# Reading a minibinder's interface with a glutathione transferase

We start with a 92-residue minibinder modelled against a glutathione transferase from Spizellomyces.

The target sequence: MSEFDKVTLTYFGLQGRAEAIRLLLEDAGIPYDDVRIVDRDQWLELKKDTDRFRFGQMPMVDFNGFCVVQSATIMRFIASRKGYYGDTPQEHVLVDMLADGTEDLQRLYLKAVYSDDAESTTVAFLKNEAPAKLEYFEKILSKANGGAAYFTGPKATFADIFFFDLLDRLTTLHPTILDPFPLLKAFKTRVAERPNIKKYHEANKRPQFVNNPFSTKLGSERIVF

The starting design: MARTTPPTDDEIEAVLAIGRRFAEALLERAEARGDDKNARRARRWLRALDRYSGQDLADNAAGALLDAIKDPENRPDFTDDDVEAVRDFLYR

The binder's second and third helices gather around a target loop, with Trp45, Ala48, Leu49, Leu57, Asn60 and Ala61 all meeting the target's Phe214. At a second, more polar patch, binder Lys70 pairs with target Asp41, and binder Tyr91 hydrogen-bonds to target Asp39. Every structure and binding effect here is computed, not measured.

## 1. p.Arg40His, p.Asp56Glu and p.Ala61Gly

The predicted affinity for this trio is severely compromised. No reliable pose emerges, so we cannot inspect new contacts. Previously, binder Arg40 had no steady partner, Asp56 hydrogen-bonded to the backbone of target Gln208, and Ala61 touched target Phe214. Glycine removes that methyl group and can loosen a helix, but we cannot single it out.

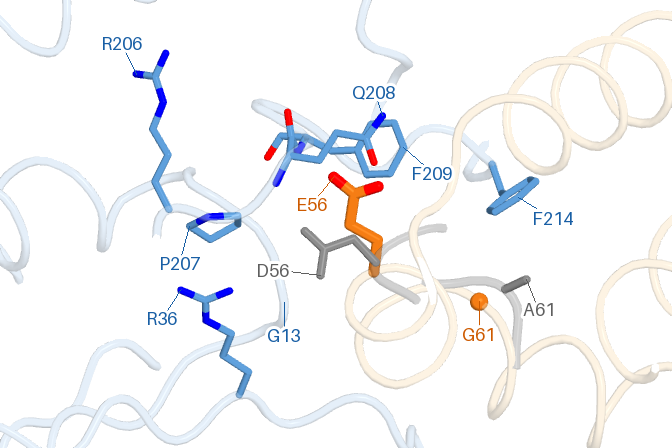
p.Asp56Glu and p.Ala61Gly, overlaid on the earlier pose near target Gln208 and Phe214, with old side chains gray, new ones orange and target residues blue. These views use one predicted model apiece and draw its polar contacts as dashes; a bond that most other predictions lack is treated as absent in the text.

## 2. p.Arg41Gln and p.Tyr91Phe

When these substitutions enter the best design so far, predicted binding weakens. Again, the binder cannot be placed with confidence. Its Arg41 had no lasting contact, whereas Tyr91 hydrogen-bonded to target Asp39. Phenylalanine lacks the necessary hydroxyl, which may contribute.

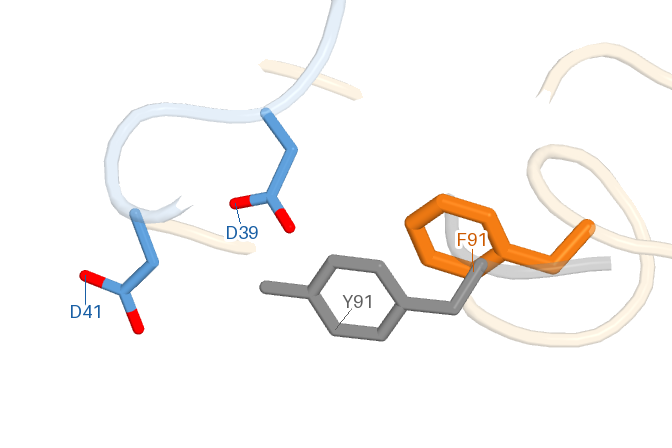
p.Tyr91Phe beside target Asp39 and Asp41.

## 3. p.Arg41Phe and p.Asp56Glu

Here's the takeaway for this pair: predicted binding improves. Binder Phe41, on the second helix, rests against target Ser215, where arginine made no steady contact. The longer Glu56 keeps the backbone hydrogen bond to target Gln208 but leaves Phe209, and binder Asn60 loses its bond to target Gly13. The added ring contact may help, though the credit is shared. We carry both forward.

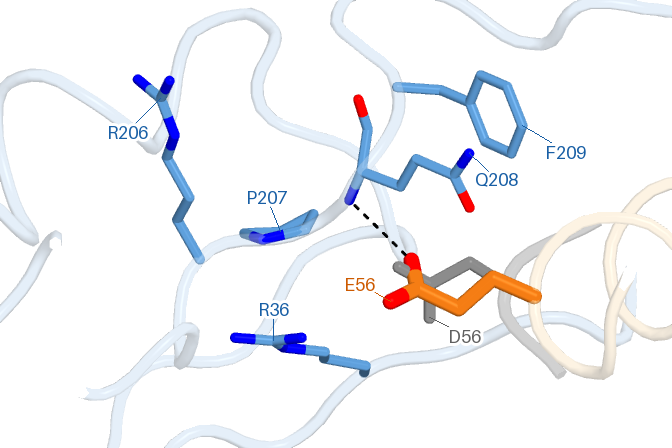
p.Asp56Glu near target Gln208 and Phe209.

## 4. p.Trp45Phe, p.Tyr52Thr and p.Lys70Asp

The sequence containing these three is predicted to bind more loosely. Binder Phe45 still meets target Phe214, but lacks the ring NH with which tryptophan bonded to its backbone. Thr52 stays against target Phe209 and adds a hydrogen bond to Gln208. Asp70 turns a salt bridge with target Asp41 into a meeting of negative charges, one plausible cost among several.

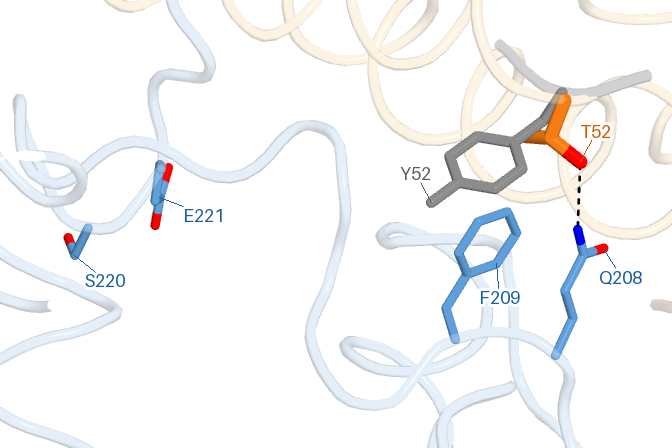
p.Tyr52Thr near target Gln208 and Phe209.

## 5. p.Ala64Met

Here's what p.Ala64Met does: it raises predicted affinity. On the binder's third helix, alanine only grazed target Phe214. Methionine reaches both Phe214 and Asn212, while binder Leu57 gains contact with target Pro213. The long, flexible, nonpolar side chain probably fills spare room beside the ring. We keep it.

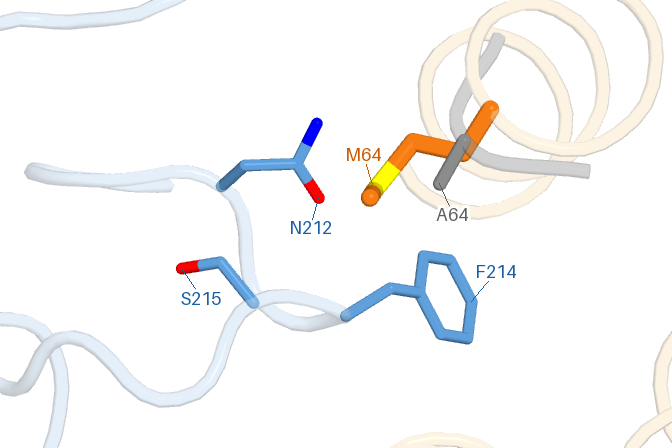
p.Ala64Met beside target Asn212 and Phe214.

## 6. p.Arg44Leu, p.Glu56Met and p.Lys70Glu

Predicted affinity for this combination is badly compromised, and no dependable pose remains. Binder Arg44 and Glu56 had hydrogen-bonded to the backbones of target Thr216 and Gln208, and Lys70 had paired with target Asp41. Two nonpolar replacements and a charge reversal are poorly suited to any of those jobs.

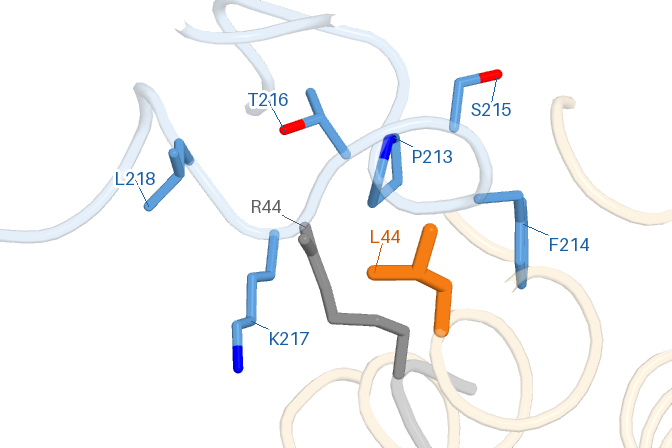
p.Arg44Leu near target Ser215, Thr216 and Lys217.

## 7. p.Leu66Arg

When p.Leu66Arg joins the best design so far, modelled binding weakens. Leucine merely brushed target Asp39, while arginine forms a salt bridge with target Asp41. However, binder Leu57 loses target Pro213, and binder Asp67 loses contact with target Arg40. Perhaps accommodating the new pair shifts the third helix.

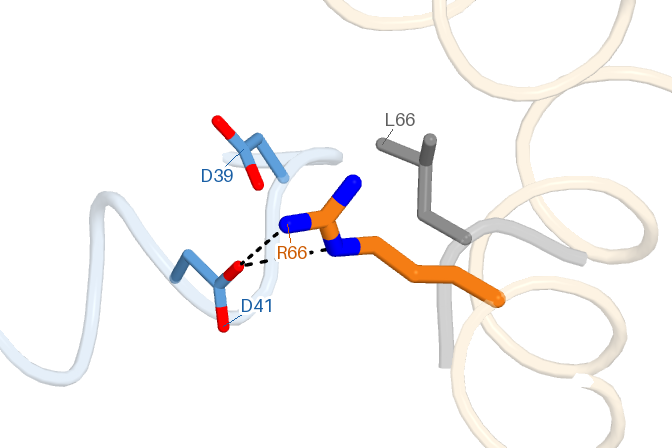
p.Leu66Arg beside target Asp39 and Asp41.

## 8. p.Asn60Ala, p.Leu66His and p.Ala68Leu

The takeaway for these third-helix substitutions is that computed binding improves. Ala60 gives up asparagine's hydrogen bond to target Asn212 but stays against Pro213 and Phe214. His66 settles against target Asp41, and Leu68, like the alanine before it, has no steady target partner. Elsewhere, binder Leu90 gains target Asp39, while Phe41 loses its firm contact with target Thr216.

Alanine and leucine both favor helices, which might help, but no substitution is tested alone. All three go forward.

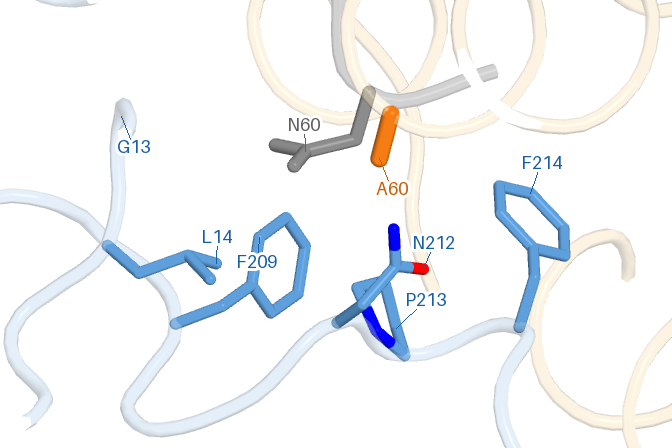
p.Asn60Ala near target Asn212, Pro213 and Phe214.

## 9. p.Ala61Val

The sequence containing p.Ala61Val is predicted to bind far more loosely. Valine still touches target Phe214, but the surroundings rearrange. Binder Arg44, Arg47 and Ala48 lose interactions with target Lys217, Glu221 and Pro213, respectively. New contacts from binder Tyr52 and His66 do not compensate. The likely reading is that a branched side chain crowds a space that fits a methyl group.

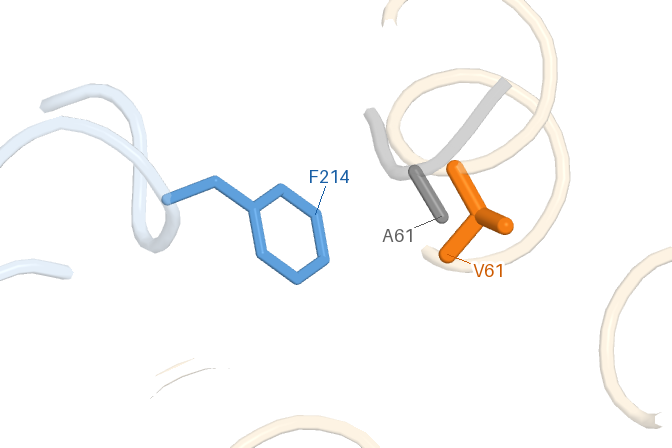
p.Ala61Val beside target Phe214.

## 10. p.Leu57Ile and p.Lys70Leu

Here's what this pair does: it lowers predicted affinity. Binder Ile57 retains target Phe209 and Phe214 and adds Pro213. Leu70, though, hardly reaches target Asp41 and cannot form lysine's salt bridge. Binder Arg47 also loses its bridge to target Glu221, and Ala48 leaves target Pro213. The lost charge pairs may outweigh the added nonpolar contact.

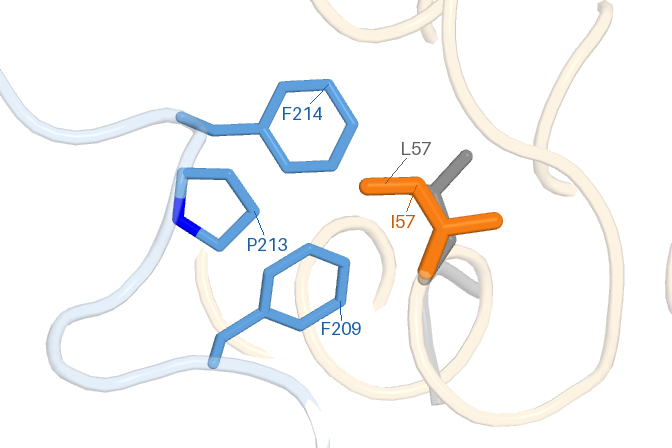
p.Leu57Ile near target Phe209, Pro213 and Phe214.

## 11. p.Arg40Gln, p.Arg47Tyr and p.Tyr52Ile

Predicted affinity for these three is compromised, and the binder adopts a different pose. Its Arg47 and Tyr52 had both engaged target Glu221. Now Tyr47 meets target Ser142 and Leu183, while Ile52 lies against Gly147, Ala148 and Leu183. Binder position 40 stays marginal. Removing polar partners of Glu221 may weaken the preference for the original site.

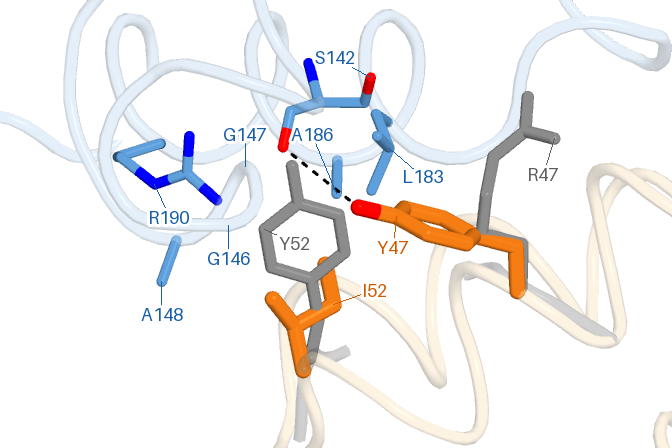
p.Tyr52Ile and p.Arg47Tyr, with the earlier binder overlaid on the variant's pose, near target Ser142, Gly147, Ala148 and Leu183.

## 12. p.Leu57Phe and p.Lys70Phe

When these enter the best design so far, predicted binding weakens sharply, leaving no trustworthy pose. Binder Leu57 had nestled against target Phe209 and Phe214, where another ring may be too bulky. Phe70 also forfeits the charge that paired with target Asp41. Either could matter.

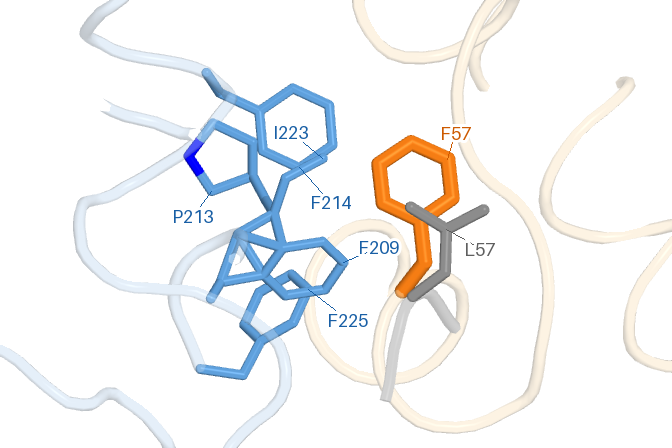
p.Leu57Phe near target Phe209 and Phe214.

## 13. p.Trp45Tyr and p.Tyr52Lys

Here's the takeaway: predicted binding deteriorates greatly, and the binder's placement becomes uncertain. Its Trp45 had combined ring contact with a backbone hydrogen bond at target Phe214, and Tyr52 had linked target Phe209 and Glu221. Tyrosine puts its donor in a different place from tryptophan, and lysine has no ring, so both roles may suffer.

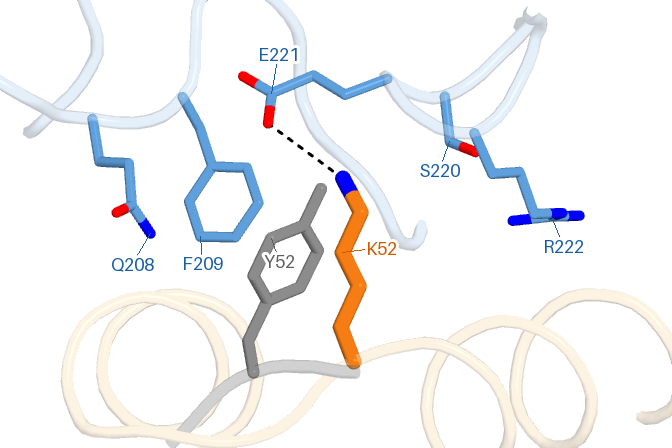
p.Tyr52Lys near target Phe209 and Glu221.

## 14. p.Tyr52Thr

The sequence containing p.Tyr52Thr alone is expected to bind more loosely. In this binder loop, threonine keeps contact with target Phe209 but exchanges the hydrogen bond to Glu221 for one to Gln208. Binder Glu56 even gains a salt bridge with target Arg36. Tyrosine's broad ring and longer reach seem to be worth more.

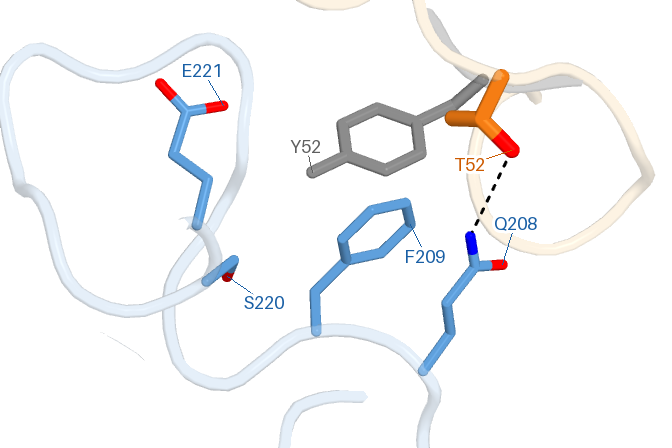
p.Tyr52Thr near target Gln208, Phe209 and Glu221.

## 15. p.Arg40Glu, p.Phe41Ile and p.Leu90Lys

Here's what this trio does: it sharply lowers predicted affinity. Binder Ile41 firms up a faint contact with target Thr216, and Lys90 turns leucine's contact with target Asp39 into a salt bridge. But Glu40, replacing an arginine that skimmed target Asp116, sits near the like-charged target Glu119.

Although binder Arg44 and Tyr52 find new contacts, Arg44 loses its bond to target Ser215, Ala48 leaves target Phe214, and Met64 leaves target Asn212. Repulsion and a disturbed central fit could both contribute.

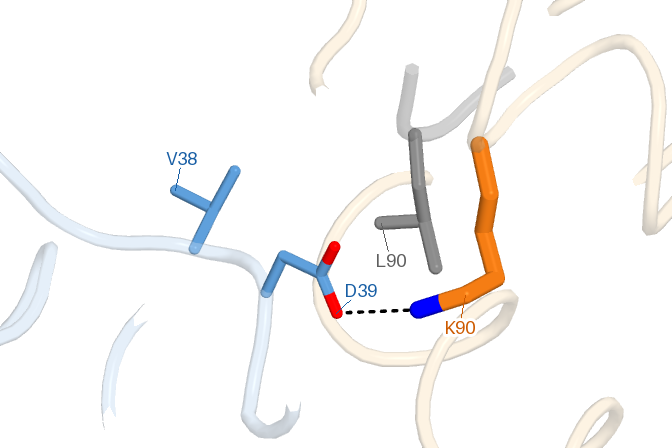
p.Leu90Lys beside target Val38 and Asp39.

## What this target wants

The best design overall comes from round 8 and carries p.Arg41Phe, p.Asp56Glu, p.Asn60Ala, p.Ala64Met, p.Leu66His and p.Ala68Leu. It is predicted to bind far better than the starting design, with a confidently modelled interface.

The final sequence: MARTTPPTDDEIEAVLAIGRRFAEALLERAEARGDDKNARFARRWLRALDRYSGQELADAAAGMLHDLIKDPENRPDFTDDDVEAVRDFLYR

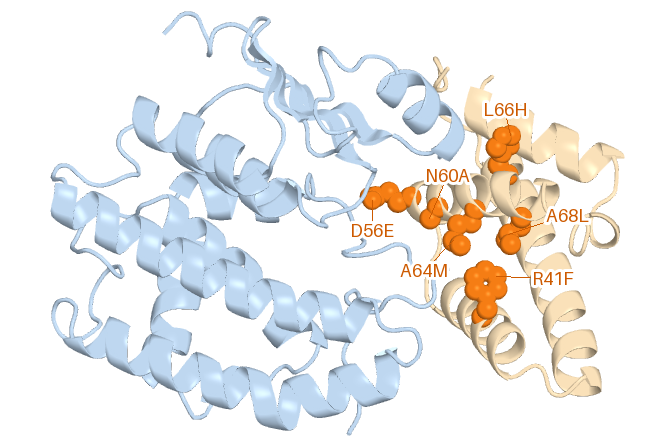
The final complex, with the target pale blue, the binder pale orange and side chains that differ from the start as orange spheres.

The predictions favor a fitted nonpolar pocket around target Phe214, built from binder Trp45, Ala48, Leu49, Leu57, Ala60, Ala61 and Met64. Single substitutions give the clearest guidance: long and flexible at binder position 64, small at 61, and tyrosine over threonine at 52, where it spans target Phe209 and Glu221.

Around that pocket, the favored design uses polar anchors. Binder Arg44 and Glu56 hydrogen-bond to the target backbone, Arg47 and Arg51 pair with target Glu221, and Tyr91 bonds to target Asp39. Binder Lys70 supplies a positive charge for target Asp41. Every variant replacing it fares worse, though always with other substitutions present.

The predictions argue against crowding the pocket, stripping those anchors, or placing acids beside target acids. They also discourage chasing salt bridges that cost existing contacts, as arginine at binder position 66 does.